# Fitting a nanobody to arginine deiminase

A protein surface built from strands and rich in glycine, alanine and threonine offers few large side chains to grip. This site on arginine deiminase from Cutibacterium mixes such small residues with histidine and arginine, so a binder has to fit closely while compensating polar groups for the water it displaces.

Target sequence: MSGLDAFGLTHGPHGFQLPTQTVAVHVVDNPNNVTLVIDPSQGEQTYQFLTHRLASMGMTIAANGNNSLVFHGRGWTGAYTASADAAALTLRTGPVG

Starting nanobody: EVQLVESGGGLVQPGGSLTLSCAASGFTFPPSLMAWYRQAPGKKRELVAYIWDDGNPVYMKSVKGRFTISRDNAKNSVYLQMNSLRAEDTAVYYCAAVDSRRDADYWGQGTLVTVSS

Folding the sequences together gives this model.
Amino acid sequence: MSGLDAFGLTHGPHGFQLPTQTVAVHVVDNPNNVTLVIDPSQGEQTYQFLTHRLASMGMTIAANGNNSLVFHGRGWTGAYTASADAAALTLRTGPVG
Amino acid sequence: EVQLVESGGGLVQPGGSLTLSCAASGFTFPPSLMAWYRQAPGKKRELVAYIWDDGNPVYMKSVKGRFTISRDNAKNSVYLQMNSLRAEDTAVYYCAAVDSRRDADYWGQGTLVTVSS
Repeated sequence: MSGLDAFGLTHGPHGFQLPTQTVAVHVVDNPNNVTLVIDPSQGEQTYQFLTHRLASMGMTIAANGNNSLVFHGRGWTGAYTASADAAALTLRTGPVG
Repeated sequence: EVQLVESGGGLVQPGGSLTLSCAASGFTFPPSLMAWYRQAPGKKRELVAYIWDDGNPVYMKSVKGRFTISRDNAKNSVYLQMNSLRAEDTAVYYCAAVDSRRDADYWGQGTLVTVSS
């Protein structure tokens, strides 16, 4: 497991983890908005990892299905979606702006 | 107290259109994320689309190009415009809201959409 800092990110919920071998092809690193675009070939692996590990990271899964997760915890809201063409994780906190 | 109320469900023919609405009350600030989920008979509930509080929408593959999600933060309302409806879109549609400030999620009671000739 790798923390968000392994991807060069400085913001996001403390203790949030992704699979060690995750390849981020694009990142957004703002104080209230952290996004990782992940290699689509890892989309299913990341979905399974998050499904099993989000609770241990202090997150509550609000909804799960169709290779998508919506969750919240530690003052953050998160969404993960994966398809054949794209996989992305977004984490947001506080008012946008 | 937070309350979400869906409306706009009904019977529609294949290829038809329908607009779902969800009115949310009890939020001091707009929820971080509002979403539409659906559950067809005998199937697990699945995400349809969600929209962040800045208006940034995300769609599942099955509905992209046919459905449009939007929100009105002044009214704390979310909408789902459904076009080119298909039989596989038949489901109970649920409105959901996620509020990072309260660290909580909220759900409506659902509204039935039936696509049938």

All structures and binding outcomes here are computed predictions that only experiments could confirm. Residues are numbered sequentially along each chain, without an antibody numbering scheme. Every swap was made in the nanobody, and each trial was compared with the current lead, the best design up to that point.

## Trial 1: Asp53 to Tyr, Asn56 to Gln, Asp103 to Leu

These swaps gave a much looser predicted binder than the starting design. In CDR3, Asp103 had hydrogen-bonded to the target's His72 and Gly73 backbone, which a leucine side chain cannot do. In CDR2, Asp53 had rested against target Val96, and Asn56 had grazed target Arg92. The variant had no reliable pose, so the cause remained uncertain.

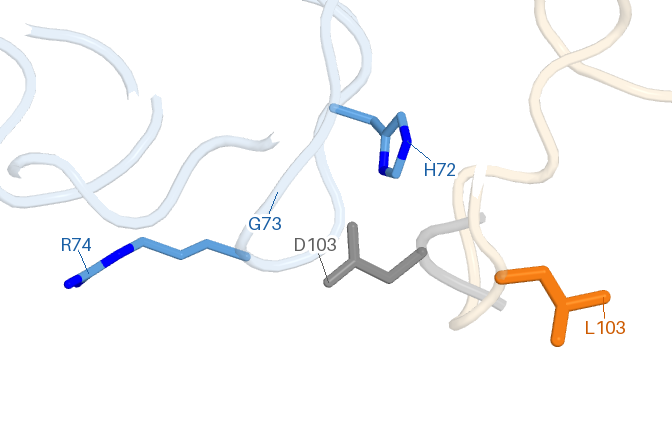
Asp103 to Leu, overlaid on the earlier pose near target His72 and Gly73, with the old side chain gray, the new one orange and target residues blue. Each close-up shows one of several predicted models, with close polar atoms joined by dashes; the discussion ignores those that don't recur across predictions.

## Trial 2: Phe29 to Gly, Arg101 to Glu

This pair was affinity-neutral in the model and was not kept. Position 29 in CDR1 made no lasting target contact with either residue. Arg101 had leaned on target Pro95, whereas glutamate only brushed it, suggesting that this contact contributed little.

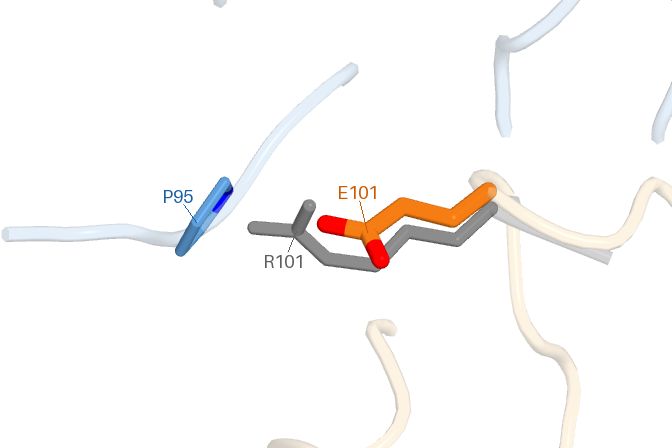
Arg101 to Glu beside target Pro95.

## Trial 3: Asn56 to Asp, Val58 to Asn, Ser100 to Arg

With these swaps, the modelled complex seemed more tightly bound, and the variant became the current lead. Asp56 turned a glancing contact with target Arg92 into a salt bridge. Arg100 left serine's partner, target Trp76, to lie along Gly75, Thr93 and Gly94 and hydrogen-bond to the Gly94 and Pro95 backbone. Position 58 still only skimmed target Thr81, and the binder's Trp52 lost contact with target Ala79. Either the charge pairing or arginine's reach could explain the gain.

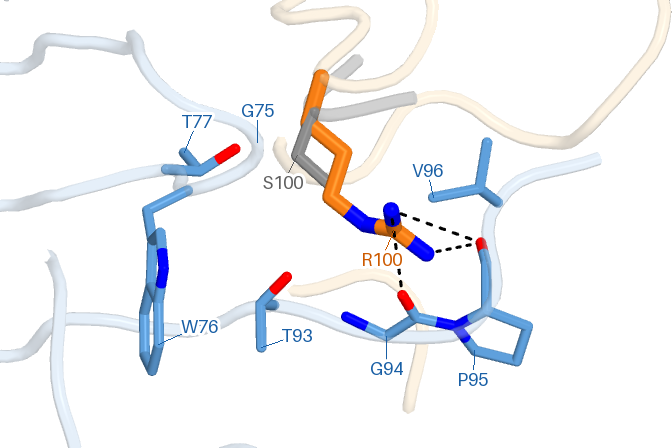
Ser100 to Arg among target Gly75, Trp76, Thr93, Gly94 and Pro95.

## Trial 4: Ser32 to Thr, Leu33 to Ile

The predicted verdict on these CDR1 swaps was a large loss. Ser32 had hydrogen-bonded to target Thr77, while Leu33 sat against target Val70 and Thr77. Both replacements branch next to the backbone and may have crowded a close fit, though no dependable pose emerged to show it.

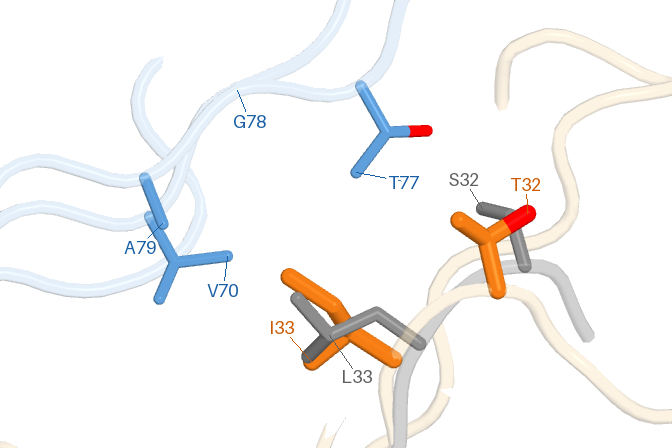
Ser32 to Thr and Leu33 to Ile near target Val70 and Thr77.

## Trial 5: Ser32 to Thr, Arg100 to Val, Asp103 to Tyr

The resulting nanobody was predicted to bind far more loosely than the current lead. Valine lacks the reach that had carried Arg100 to the target's Gly94 and Pro95, and tyrosine is much bulkier than the aspartate that had bonded to target His72 and Gly73. Ser32's bond to target Thr77 was also at stake. The complex could not be placed with confidence, leaving all these explanations open.

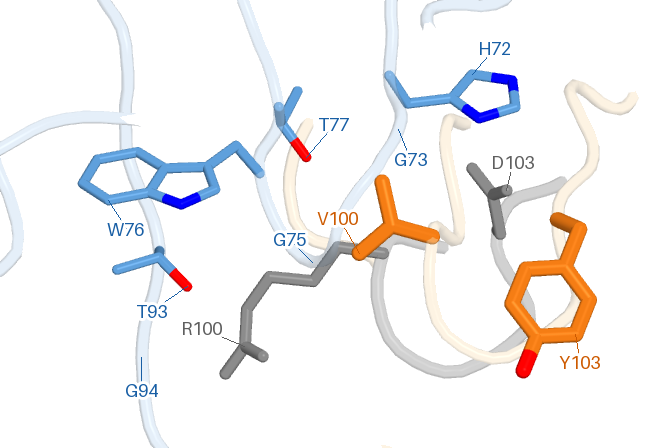
Arg100 to Val and Asp103 to Tyr, overlaid on the earlier pose near target His72, Gly73 and Gly94.

## Trial 6: Asn58 to Leu, Arg100 to Ser

This combination enhanced computed affinity and became the current lead. Leu58 settled against target Thr81, which asparagine had hardly reached. Ser100 returned to target Trp76, giving up arginine's contacts. The binder also lost Leu33's contact with target Val70 and a hydrogen bond from Arg101 to the target's Pro95 backbone. Leucine's nonpolar surface may have suited threonine's methyl group well enough to outweigh those losses.

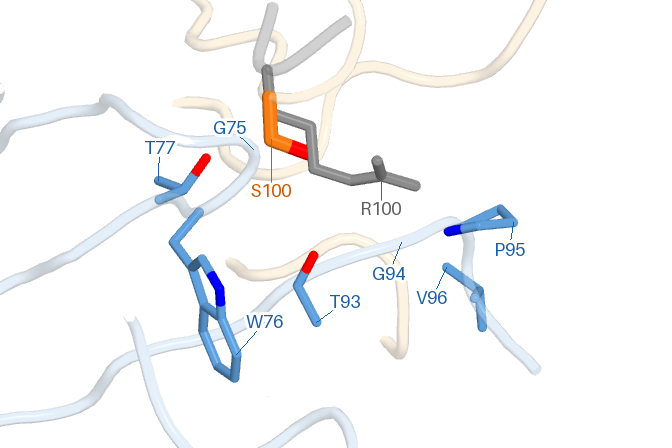
Arg100 to Ser near target Gly75, Trp76 and Gly94.

## Trial 7: Phe29 to Gly, Ser100 to Arg, Arg101 to Glu

With this trio, the predicted complex seemed tighter, and all three swaps were carried forward. Arg100 again lay along target Gly75, Thr93 and Gly94, while Gly29 and Glu101 had no persistent partners. In the binder's framework, Glu46 gained a contact with target Asn66, and Leu47 gained a backbone hydrogen bond to it. The swaps at 29 and 101 had been neutral in trial 2, which points toward Arg100, although the surrounding sequence now differed.

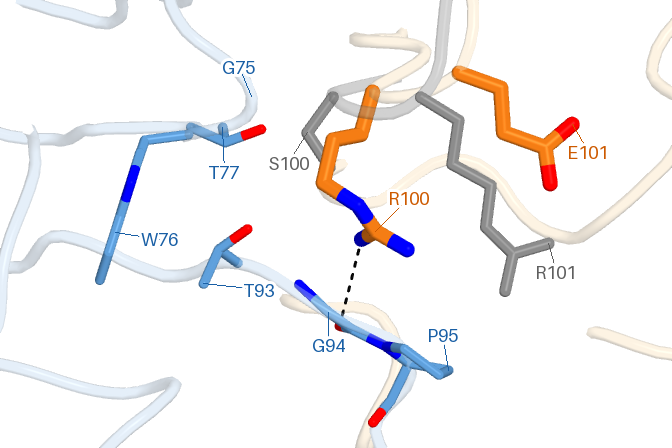
Ser100 to Arg and Arg101 to Glu near target Gly75, Thr93, Gly94 and Pro95.

## Trial 8: Ser32 to Asp, Arg100 to Thr, Asp105 to Ser

The computed verdict here was a steep loss. Asp32 lacked serine's hydrogen bond to target Thr77, and the binder's Leu33 also lost touch with that residue. Thr100 bonded to it instead and rested on target Gly75 and Trp76. Ser105 kept a hydrogen bond to target His72 but no longer packed against it. A poorer fit around either Thr77 or His72 could have been responsible.

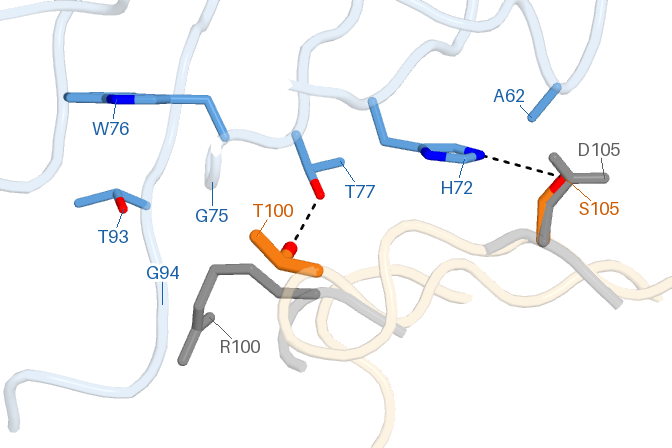
Arg100 to Thr and Asp105 to Ser near target Ala62, His72 and Thr77.

## Trial 9: Arg100 to Thr, Glu101 to Tyr

These swaps produced a binder predicted to be about as tight as the current lead, which stayed in place. Thr100 traded target Thr93 and Gly94 for Trp76 and a hydrogen bond to Thr77, while Tyr101 found target Val96. The binder's Leu33 again lost target Thr77. This suggests that Thr100 was not the main problem in trial 8, unless tyrosine compensated here.

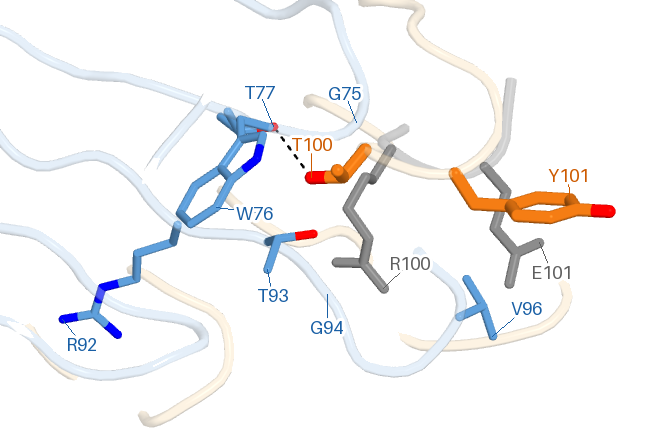
Arg100 to Thr and Glu101 to Tyr near target Trp76, Thr77 and Val96.

## Trial 10: Asp53 to Tyr, Asp103 to Asn, Asp105 to Gln

This variant sharply reduced predicted affinity. Asp53 had no stable contact in the current lead, but Asp103 and Asp105 both hydrogen-bonded to target His72. Amides can also form hydrogen bonds, so charge or exact geometry may have mattered. Without a trustworthy pose, that remained an inference.

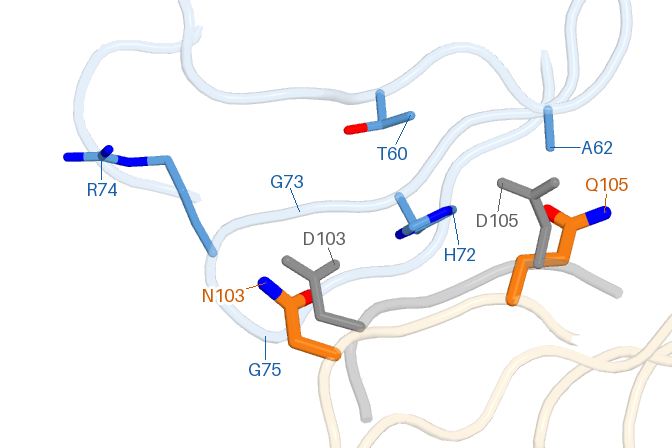
Asp103 to Asn and Asp105 to Gln near target Ala62, His72 and Gly73.

## Trial 11: Asp56 to Glu, Asp103 to Tyr

With this pair, the modelled complex seemed far more loosely bound. Glutamate preserved the charge that had paired Asp56 with target Arg92, though on a longer arm. Tyrosine removed the carboxylate facing target His72 and Gly73, making it the likelier cause, but the new contacts could not be resolved.

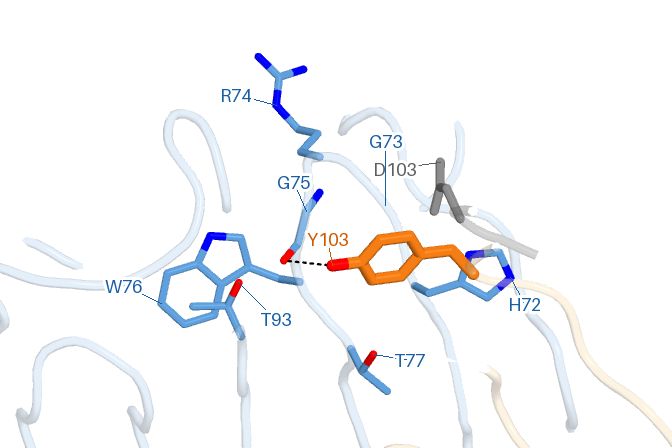
Asp103 to Tyr near target His72 and Gly73.

## Trial 12: Val98 to Asn, Ala104 to Gln, Asp105 to Tyr

The verdict on these CDR3 swaps was a large predicted loss. Val98 had packed against target His72 and Thr77, Ala104 had grazed that histidine, and Asp105 had bonded to it. Added polarity at 98 and bulk at 104 and 105 may have disrupted this cluster, though no convincing pose was found.

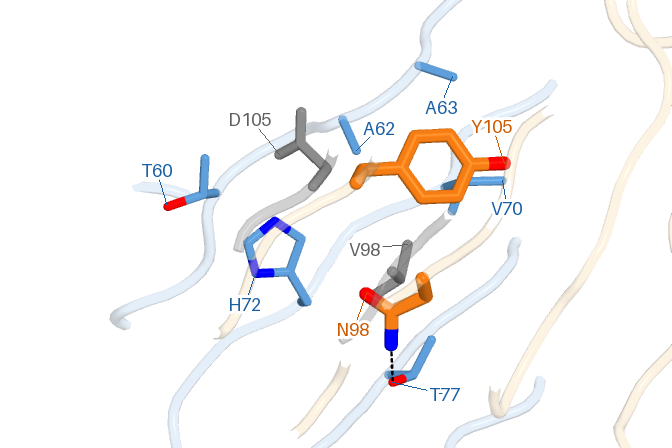
Val98 to Asn and Asp105 to Tyr near target Ala62, His72 and Thr77.

## Trial 13: Asp56 to Gly, Val98 to Ile, Arg100 to Ser

The resulting binder was computed to be much looser than the current lead. Gly56 gave up the salt bridge to target Arg92, Ser100 fell back to target Trp76, and the framework contacts with target Asn66 disappeared. Ile98 added target Val70, and the binder's Trp52 regained target Ala79, but that extra packing apparently could not cover the losses.

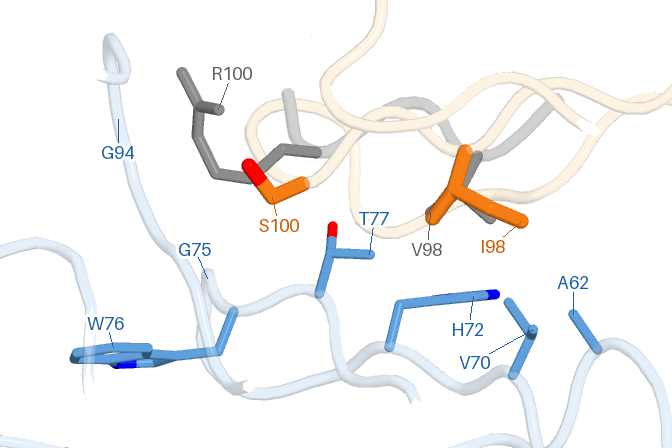
Val98 to Ile and Arg100 to Ser near target Val70, His72 and Trp76.

## Trial 14: Asp103 to Phe, Asp105 to Ser

These swaps were strongly affinity-reducing in the model. They removed both carboxylates that had bonded to target His72, and phenylalanine offered no polar group in exchange. The pose was uncertain, but with nothing else swapped, this was the most direct evidence that at least one of these aspartates mattered.

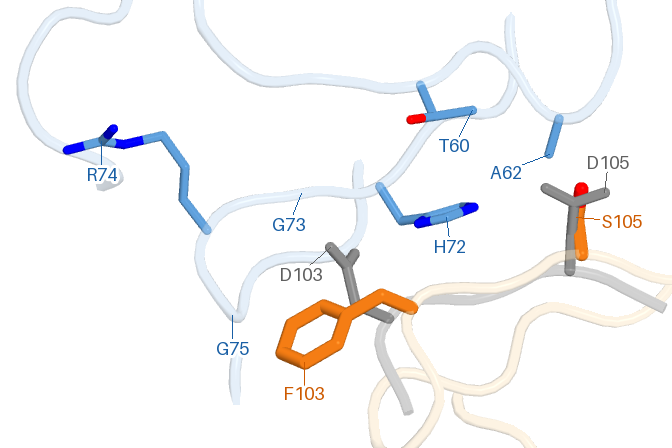
Asp103 to Phe and Asp105 to Ser near target Ala62, His72 and Gly73.

## Trial 15: Trp52 to Asn, Ala104 to Tyr, Asp105 to Thr

With these changes, the predicted complex seemed much looser. Trp52 had spread across target Thr77, Gly78, Thr90 and Arg92, an area too broad for asparagine. The other swaps altered residues beside target His72, and with no reliable pose, either region could have been to blame.

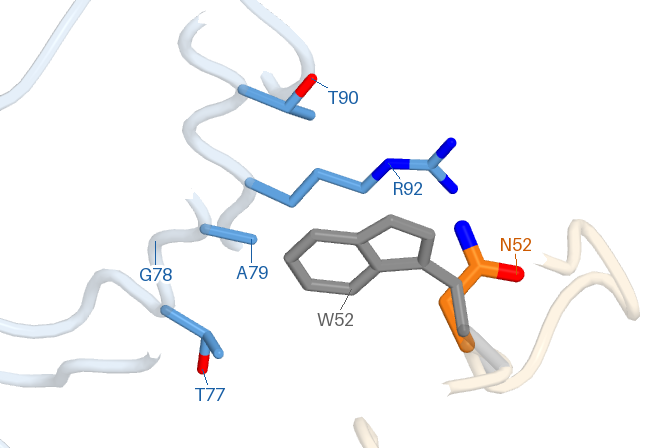
Trp52 to Asn, overlaid on the earlier pose near target Thr77, Gly78, Thr90 and Arg92.

## Trial 16: Asp53 to Glu, Asp105 to Thr

The modelled verdict on this pair was a heavy loss. Neither residue at 53 held a steady target contact. Thr105 still touched target Ala62 and hydrogen-bonded to target His72, but lacked aspartate's charge and its packing against the histidine. A hydrogen bond alone may therefore have been insufficient.

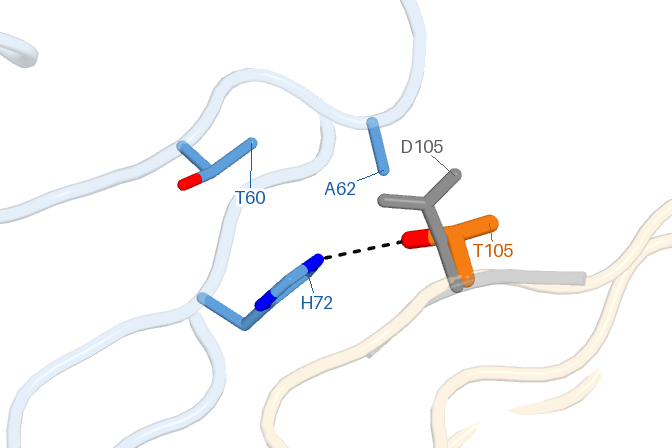
Asp105 to Thr near target Thr60, Ala62 and His72.

## Trial 17: Leu58 to His, Arg100 to Thr, Asp105 to Ser

These swaps gave a far looser predicted binder than the current lead. His58 lost leucine's contact with target Thr81, and Ser105 only brushed target Ala62 and His72. Thr100 again bonded to target Thr77, while the binder's Leu47 lost its backbone bond to target Asn66. The damage may have been spread across several patches.

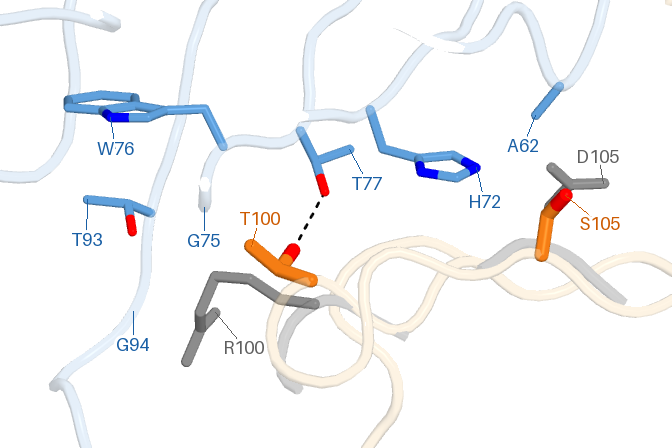
Arg100 to Thr and Asp105 to Ser near target Ala62, His72, Trp76 and Thr77.

## What this target wants from a binder

The best design came from trial 7 and was predicted to bind far better than the start, with a confidently modelled interface. It carried Phe29 to Gly, Asn56 to Asp, Val58 to Leu, Ser100 to Arg and Arg101 to Glu.

Final sequence: EVQLVESGGGLVQPGGSLTLSCAASGFTGPPSLMAWYRQAPGKKRELVAYIWDDGDPLYMKSVKGRFTISRDNAKNSVYLQMNSLRAEDTAVYYCAAVDRERDADYWGQGTLVTVSS

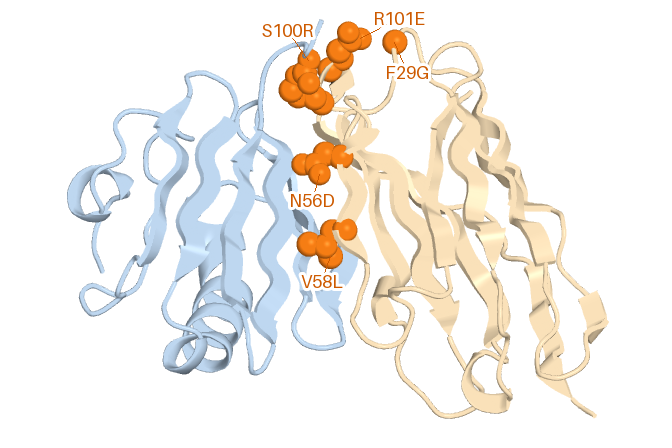
The final complex, with the target pale blue, the binder pale orange and side chains that differ from the start as orange spheres.

Because swaps always came in groups, preferences at single positions are inferences. The predictions favor short acidic side chains at two anchors: binder Asp103 and Asp105 around target His72, and binder Asp54 and Asp56 against target Arg92. Around target Thr77, they favor the binder's broad Trp52 ring, small polar Ser32, and nonpolar Leu33 and Val98. Leucine at binder position 58 appears to suit target Thr81.

Arginine at binder position 100 reaches the target's Thr93 and Gly94, although serine and threonine were workable in some combinations, and positions 29 and 101 look tolerant. The predictions argue against shrinking Trp52, replacing Ser32 or dropping Asp56's charge. Above all, they favor keeping Asp103 and Asp105, since every variant that replaced either was predicted to bind far more weakly.